The starting design is an antibody Fv whose loops rest against a largely helical face of its target, a bacterial DUF3791 domain-containing protein. All structures and binding effects here come from computation, not measurement.

Target: MDEKSQIIYMQTRLTRLAAERWKMSLPQVATLFEEKGVYHYIAKMWDLFHVEGDLAVLDDVKQYLDAKGATCG

Starting design: VH: QVQLVQSGAEVKKPGASVKVSCKASGYTGPTRILHWVRQAPGQGLEWMGRIVGSRSSQKYAPRLQDRVTMTRDTSTSTVYMELSSLRSEDTAVYYCARIRPVGQDYWGQGTTVTVSS VL: DVVMTQSPLSLPVTLGQPASISCKSSQSLNDDDIYSEMNWFQQRPGQSPRRLIYEASDRDSGVPDRFSGSGSGTDFTLKISRVEAEDVGVYYCMQMRKNQLTFGQGTRLEIK

Predicted structure:
């Protein structure tokens, strides 16, 4: 699986994980992630994120969203 | 609140090694990224490398890669930076820092390492 | 391999007057690379550095609005609209690219 596909797979996993853990619908999370640039952020951080577990990545994404003025969970 | 607390000052002779510790508190993710940055007297900031992840992924500055080693003890939330084959030009304040593209950065208080004969 | 070049290296400023610091990257950020973040750090005398600006223009939490960043590509600027006594220190631009941090040489800001 090439890097671009691995990044897309992580973006998908994080969307589902966020919906579950933050008690949001998948469309709500997808809209939030797109509007605040989370999908781009995940791609930018790939060099770090691919060596971390999904929950740690989601925690980083939550801190990113907090810095961008979005409160989740 | 996140705090990075570093080990105390060290005086070393040329050719020796130094190992500086950085303990994170107030933050429960011991696998988070940590950078090391040093500053020689009267000089600017120099990036030395970083460590991240449960399996310790390291990246070192090319100028130092032959002499620097970073390790982690997850049970104590402590990262170590070891610099070998010390020279007088390695005299500096050594900082650990958590720096991400977005979000507040955190820096240790700095550790002075003096290399003199 | 990226070199960050700051100017001026020494910046004496009268209290209440504006200050401007330039940072130039040896490589453009506009190519197909993973986006690099341009950051500005402040180091007050005797203190650890702290970040003022991330993503070229966004102020970090608690940073006064008299600090602003701008620029893109290879040219970036930090401005202080009205210098206060507490602004004395050294200012560094820093680029984060592929998990490497590259600092400029620093600009020493002093009150004249």
């Amino acid at each position: 699986m090439d890097e671009k596909s691995q990044i897309i797979y992580m973006q998908t996993r994080l969307t589902r994980l966020a919906a579950e853990r933050w008690k949001m619908s998948l469309p709500q999370v997808a809209t939030l992630f797109e509007e605040k640039g989370v999908y781009h952020y995940i791609a930018k951080m790939w060099d770090l994120f691919h060596v971390e577990g999904d929950l740690a990545v989601l925690d980083d994404v939550k801190q990113y969203l907090d810095a961008k003025g979005a409160t989740c969970g | 609140q996140v705090q990075l607390v570093q080990s105390g000052a060290e005086v070393k002779k040329p050719g020796a090694s130094v190992k500086v510790s950085c303990k994170a508190s107030g933050y429960t993710g011991p696998t988070r990224i940590l950078h090391w940055v040093r500053q020689a007297p009267g000089q600017g900031l120099e990036w030395m490398g970083r460590i991240v992840g449960s399996r310790s992924s390291q990246k070192y500055a090319p100028r130092l890669q032959d002499r620097v080693t970073m390790t982690r003890d997850t049970s104590t939330s402590t990262v170590y930076m070891e610099l070998s084959s010390l020279r007088s030009e390695d005299t500096a304040v050594y900082y650990c820092a958590r720096i991400r593209p977005v979000g507040q950065d955190y820096w240790g208080q700095g550790t002075t390492v003096t290399v003199s004969s | 391999d990226v070199v960050m070049t700051q100017s001026p290296l020494s910046l004496p400023v009268t209290l209440g007057q504006p200050a401007s610091i330039s940072c130039k990257s040896s490589q453009s950020l506009n190519d197909d690379d993973i986006y690099s973040e341009m950051n500005w750090f402040q180091q007050r005398p005797g203190q650890s550095p702290r970040r003022l600006i991330y993503e070229a223009s966004d102020r970090d939490s608690g940073v006064p609005d008299r600090f602003s960043g701008s620029g893109s590509g290879t040219d970036f600027t930090l401005k202080i609209s009205r210098v206060e006594a507490e602004d004395v220190g050294v200012y560094y631009c820093m680029q984060m690219r592929k998990n490497q941090l590259t600092f400029g040489q620093g600009t020493r800001l002093e009150i004249k």

Binder residues carry H: or L: for the heavy or light chain, numbered sequentially along each. Unprefixed residues are the target's.

H:Ile33, H:Val52 and L:Asn99 gather around Leu48, while H:Pro101 lies against Tyr41 and Met45, and H:Val102 against Tyr64. Salt bridges link H:Arg32 to Asp59, H:Arg100 to Asp60, and L:Glu37 and L:Glu55 to Lys44. This design is the first incumbent, the best so far, on which each trial builds until a variant displaces it.

How does L:E55D stack up against the incumbent on predicted binding?

Result: Roughly level. The shorter acid in CDR-L2 keeps the salt bridge to Lys44 but loses the one to Lys68, and the pose shifts. Reaching Lys68 seems dispensable.

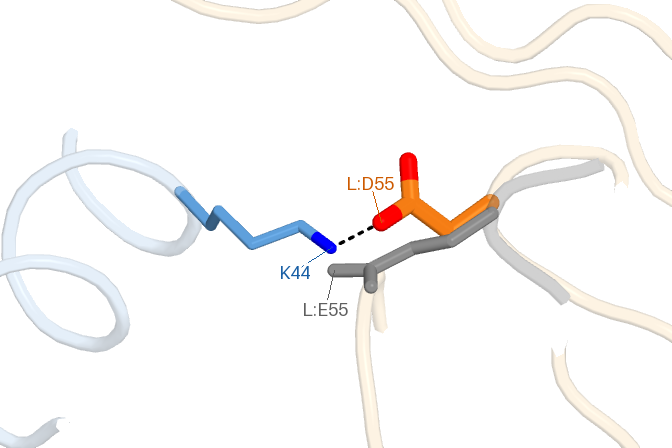
L:E55D beside Lys44, with the old side chain gray, the new one orange and the target blue. Here and below, any dashes link polar atoms that lie close in one sampled model; the discussion ignores those that don't recur across predictions.

What happens to modelled binding if we go with L:Y54Q?

Result: It is roughly unchanged. This framework tyrosine only grazes Ala67 and Lys68, and glutamine makes no lasting contact. The pose shifts, but there was probably little to lose.

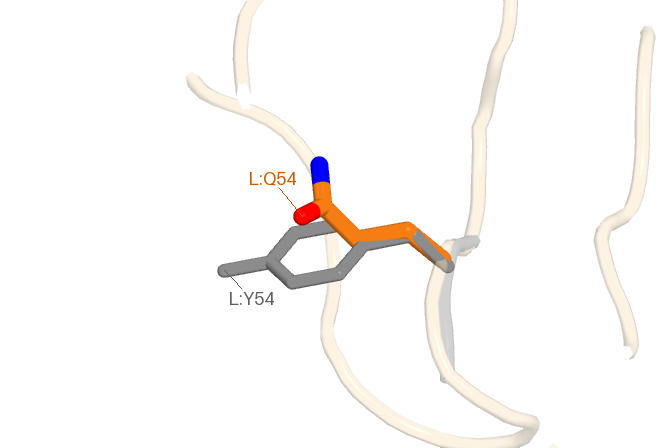
L:Y54Q, with the old binder laid onto the new pose and no target residue close enough to draw.

What's the computed verdict on H:R32Q, H:R50K and H:V102Y together?

Result: No real change. Glutamine in CDR-H1 gives up the Asp59 salt bridge, while lysine in CDR-H2 gains one with Asp47. In CDR-H3, the larger tyrosine reaches beyond Tyr64 to Tyr41, Gln63 and Ala67. Gains and losses may cancel.

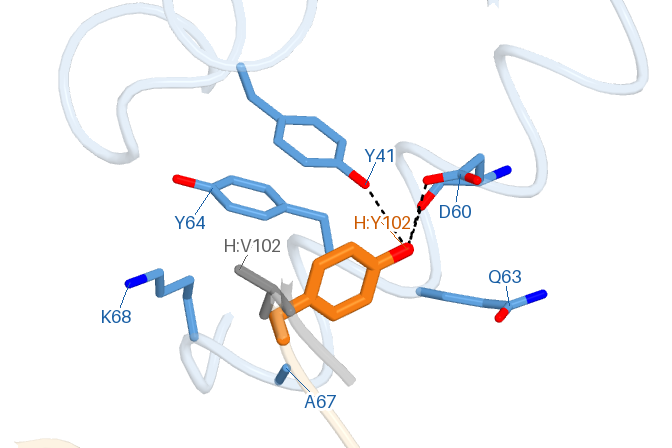
H:V102Y among Tyr41, Gln63, Tyr64 and Ala67.

Is H:I33A predicted to harm or help the complex?

Result: Neither. Alanine in CDR-H1 still meets Leu48, suggesting that isoleucine's extra bulk adds little here.

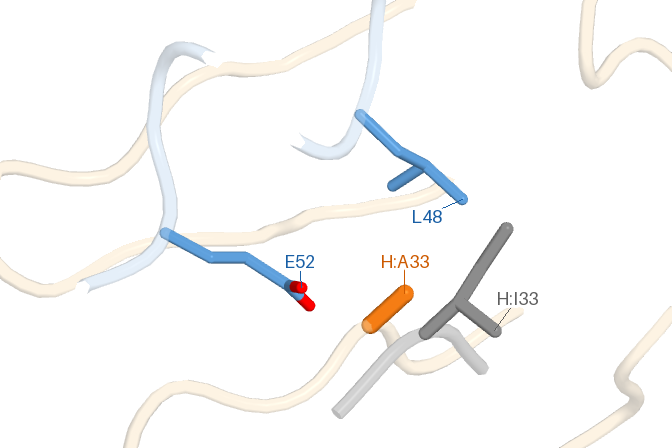
H:I33A with Leu48 and Glu52.

How does L:N99Q compare with the incumbent?

Result: About level in predicted binding. The longer amide in CDR-L3 still rests on Leu48. Elsewhere, H:Arg32 lets go of Asp59 at no evident net cost.

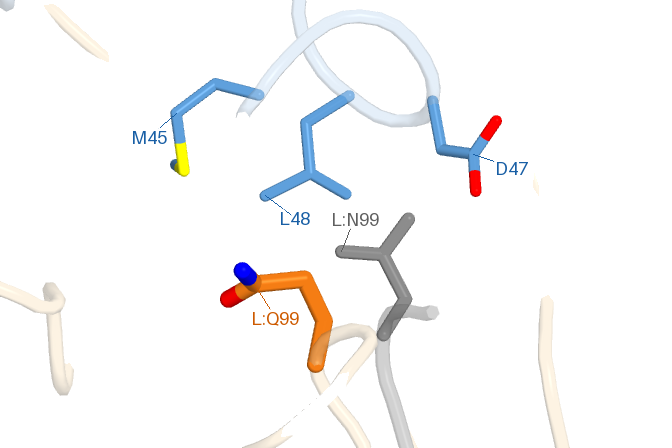
L:N99Q near Met45, Asp47 and Leu48.

What happens to binding with H:R50I, H:S57R and L:N99G?

Result: The prediction hardly moves. Isoleucine trades a faint touch on Asp47 for nonpolar packing against Leu48, just as glycine largely withdraws from that leucine. Arginine lies against Val51, as serine did. The packing may simply be redistributed.

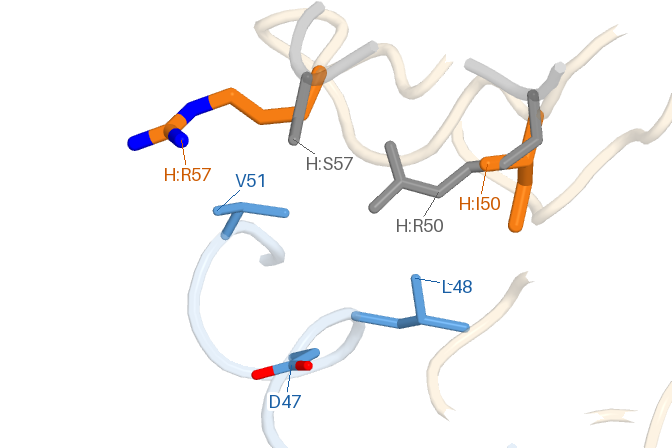
H:S57R and H:R50I with Asp47, Leu48 and Val51.

What's the verdict on H:R100F, L:Y54R and L:D58L?

Result: No real change in expected binding. Phenylalanine in CDR-H3 cannot keep arginine's salt bridge to Asp60 or hydrogen bond to Gln63, but it settles against Met45, Leu48 and Asp60 in a shifted pose, which may compensate. Neither new light-chain residue holds a target contact.

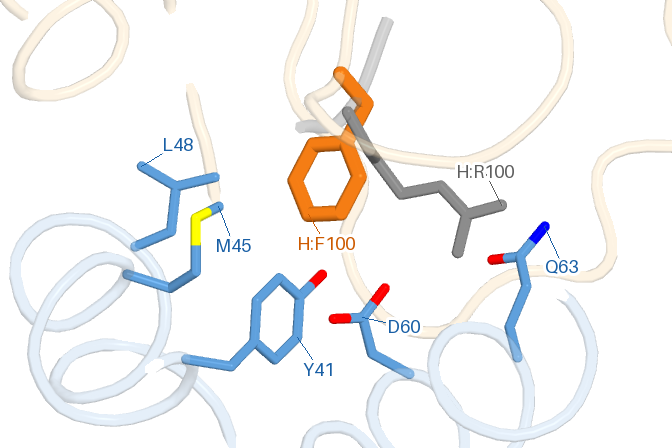
H:R100F among Tyr41, Met45, Leu48, Asp60 and Gln63.

Is H:T31D harmful or helpful to the complex?

Result: Helpful, by prediction, and this variant becomes the incumbent. Threonine in CDR-H1 only brushed Glu52, and aspartate brushes Gly53 and Ala56 as well. An acid near Glu52 is no obvious match, so the benefit may come from the accompanying shift in pose. H:Arg100 loses its hydrogen bond to Gln63 but pairs with Asp59, H:Val52 meets Val51, and L:Asn99 hydrogen-bonds to the Asp47 backbone.

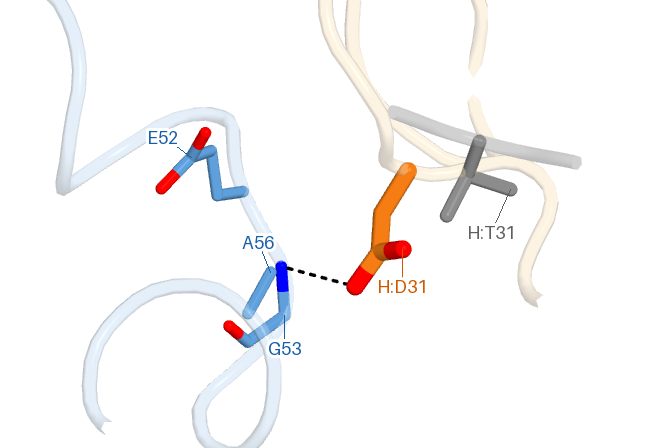
H:T31D near Glu52, Gly53 and Ala56, with the old binder laid onto the new pose.

How does a variant with H:I33N, H:P101E and L:Y54Q stack up?

Result: Roughly level with the incumbent on computed binding. Asparagine keeps the Leu48 contact, glutamate keeps proline's contact with Met45 but not Leu48, and glutamine loses a faint touch on Ala67. This nonpolar patch apparently tolerates some polar partners.

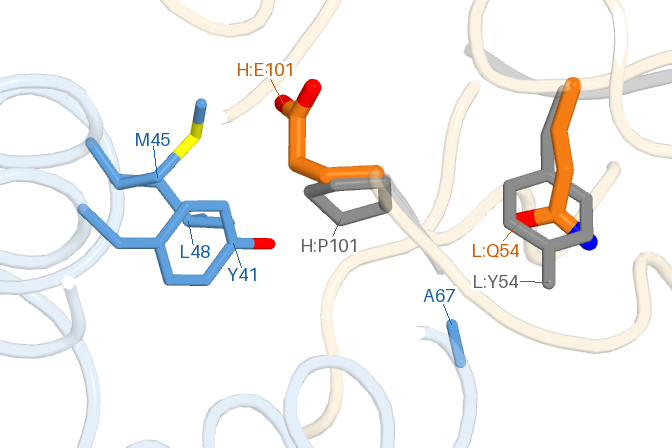
H:P101E and L:Y54Q with Tyr41, Met45, Leu48 and Ala67.

What happens if we go with H:G53I?

Result: Predicted binding gets weaker. Glycine in CDR-H2 skims Val51, whereas isoleucine finds no stable partner. The pose shifts and, despite new contacts from H:Arg55 and H:Arg98, loses the links to Val51, Asp59 and Asp47 that arrived with H:T31D. The loop may need glycine's small size or backbone freedom.

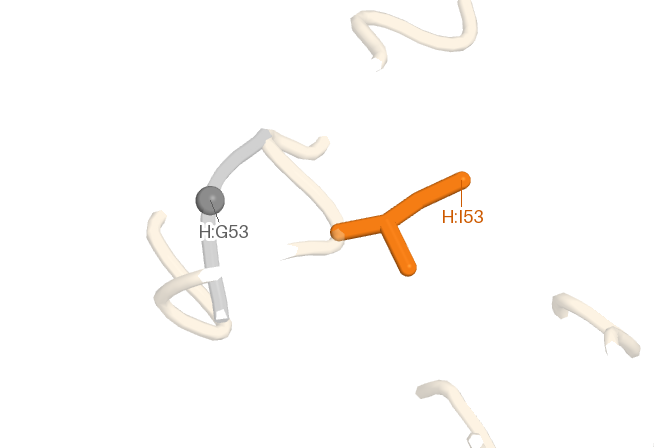
H:G53I, with the old binder laid onto the new pose and no target residue within drawing range.

What's the binding verdict on H:R98K, H:P101I and L:E55H?

Result: Very unfavorable, with far weaker predicted binding. Beforehand, H:Arg98 grazes Asp59, H:Pro101 covers Met45 and Leu48, and L:Glu55 pairs with Lys68. The variant cannot be placed reliably on the target, so its contacts are unknown. Losing proline's rigidity along with a charge pair could matter, but no substitution can be singled out.

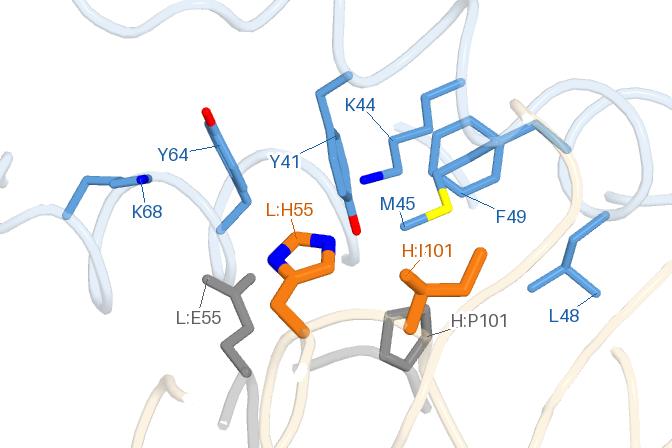
H:P101I and L:E55H with target residues including Lys44, Met45, Leu48 and Lys68.

Does H:D31G harm or help the complex?

Result: It is predicted to harm it, so aspartate stays. Glycine retains only a light touch on Glu52. H:Arg100 loses its bridge to Asp59, although L:Lys98 gains one to Asp47. This fits the idea that aspartate supports the pose indirectly, better than threonine or glycine does.

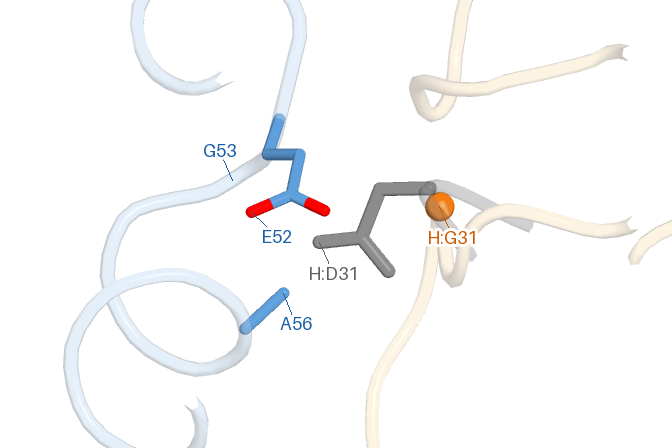
H:D31G near Glu52, Gly53 and Ala56.

Where does L:M96R stand against the incumbent?

Result: Ahead on predicted binding, and it is carried forward. Methionine in CDR-L3 had no persistent target contact. Arginine lies against Met45 and forms a salt bridge with Asp47. Its long hydrocarbon stem and positive tip plausibly suit a spot where a nonpolar residue sits near an acid.

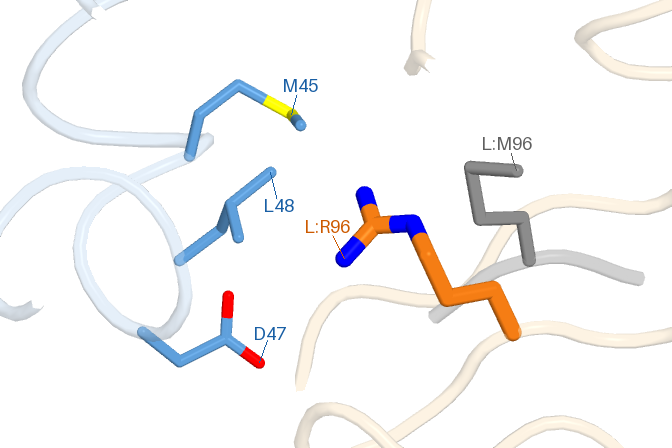
L:M96R with Met45, Asp47 and Leu48.

What happens to binding with H:I33L, H:S54K and L:L29I?

Result: It is predicted to improve, and all three join the incumbent. By now H:Ile33 only skims Leu48, and leucine, which branches farther from the backbone, restores the packing. The CDR-H2 and CDR-L1 positions have no regular target contact before or after. Leucine offers the visible explanation, but its effect is not isolated.

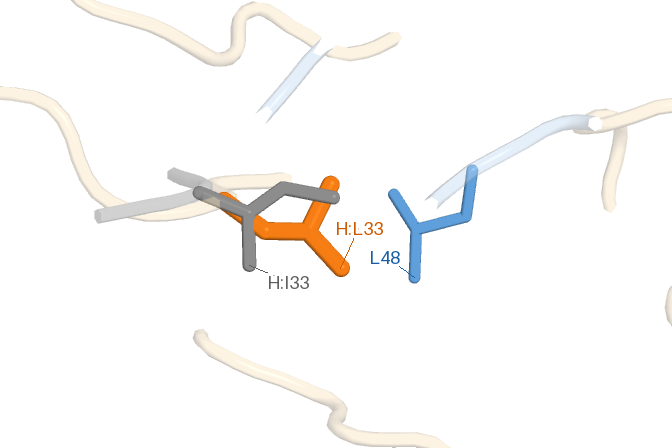
H:I33L beside Leu48.

What's the verdict on H:G53N, L:Y35A and L:K98V?

Result: Much weaker modelled binding. Alanine removes the CDR-L1 ring that lay across Lys44 and Met45, leaving only slight contact with Lys44. Asparagine, like the glycine it replaces, just brushes the target, and valine remains marginal at Asp47. The lost aromatic surface and the lost glycine are both plausible causes.

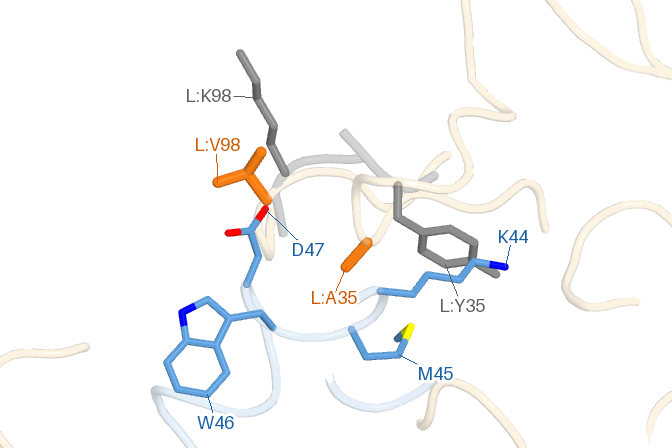
L:Y35A and L:K98V with Lys44, Met45, Trp46 and Asp47.

Is H:L33M harmful or helpful?

Result: Harmful to predicted binding. Methionine still meets Leu48, but H:Ser57 leaves Val51 and the L:Asn99 backbone loses its hydrogen bond to Asp47. The longer, more flexible side chain may seat the surrounding loops less well.

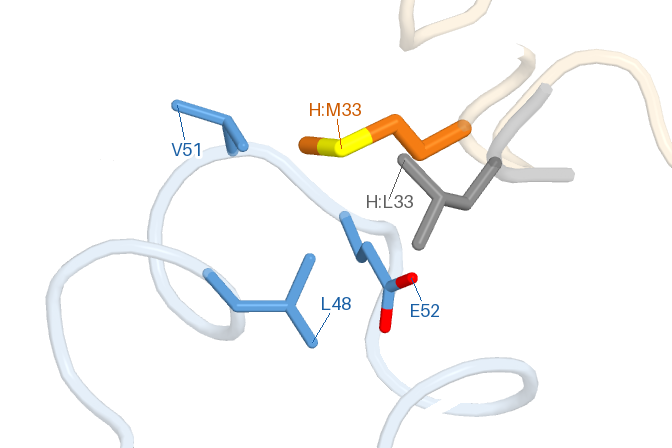
H:L33M with Leu48, Val51 and Glu52.

How do H:L33H, H:S57Y and L:E55L together stack up against the incumbent?

Result: Far behind on computed binding. Histidine and tyrosine keep the contacts with Leu48 and Val51, respectively, while leucine loses glutamate's faint touch on Lys44. The pose shifts, and H:Arg100 even gains contacts with Asp59 and Gln63. The rings may fit awkwardly, but the contacts do not explain so large a drop.

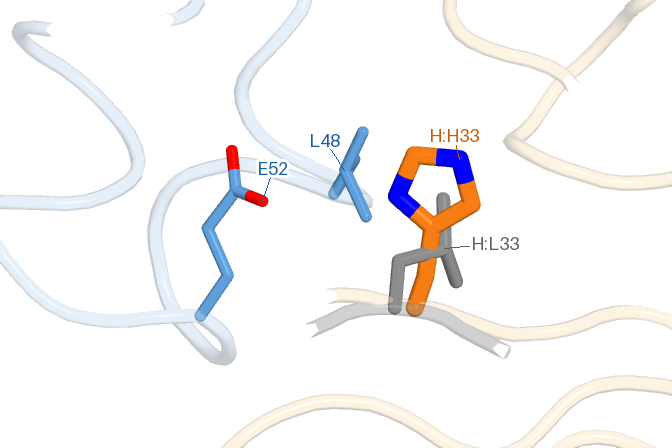
H:L33H with Leu48 and Glu52.

The best design overall carries H:T31D, H:I33L, H:S54K, L:L29I and L:M96R. It is predicted to bind far better than the start, with a confidently modelled interface.

Final design: VH: QVQLVQSGAEVKKPGASVKVSCKASGYTGPDRLLHWVRQAPGQGLEWMGRIVGKRSSQKYAPRLQDRVTMTRDTSTSTVYMELSSLRSEDTAVYYCARIRPVGQDYWGQGTTVTVSS VL: DVVMTQSPLSLPVTLGQPASISCKSSQSINDDDIYSEMNWFQQRPGQSPRRLIYEASDRDSGVPDRFSGSGSGTDFTLKISRVEAEDVGVYYCMQRRKNQLTFGQGTRLEIK

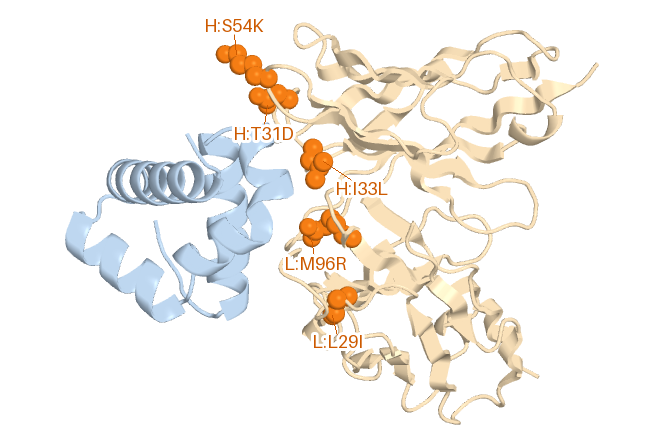
The final complex, with the target pale blue, the binder pale orange and side chains that differ from the start as orange spheres.

The predictions favor a binder that covers the target's nonpolar patches: H:Leu33 on Leu48, H:Pro101 on Met45 and Leu48, H:Val52 and H:Ser57 on Val51, H:Val102 on Gln63 and Tyr64, and the L:Tyr35 ring across Lys44 and Met45. Polar partners complete the interface, with H:Arg32 pairing with Asp59 and L:Asn99 hydrogen-bonding to Asp47.

The clearest individual preferences are H:Asp31, which seems to act through the pose, and L:Arg96, which reaches Met45 and Asp47 when introduced, though those contacts are not prominent in the final model. The predictions also favor keeping H:Gly53 and choosing leucine over methionine at H:33. They argue against the combinations that removed L:Tyr35 with H:Gly53, changed H:Arg98, H:Pro101 and L:Glu55 together, or put rings at H:33 and H:57 while removing the L:Glu55 charge.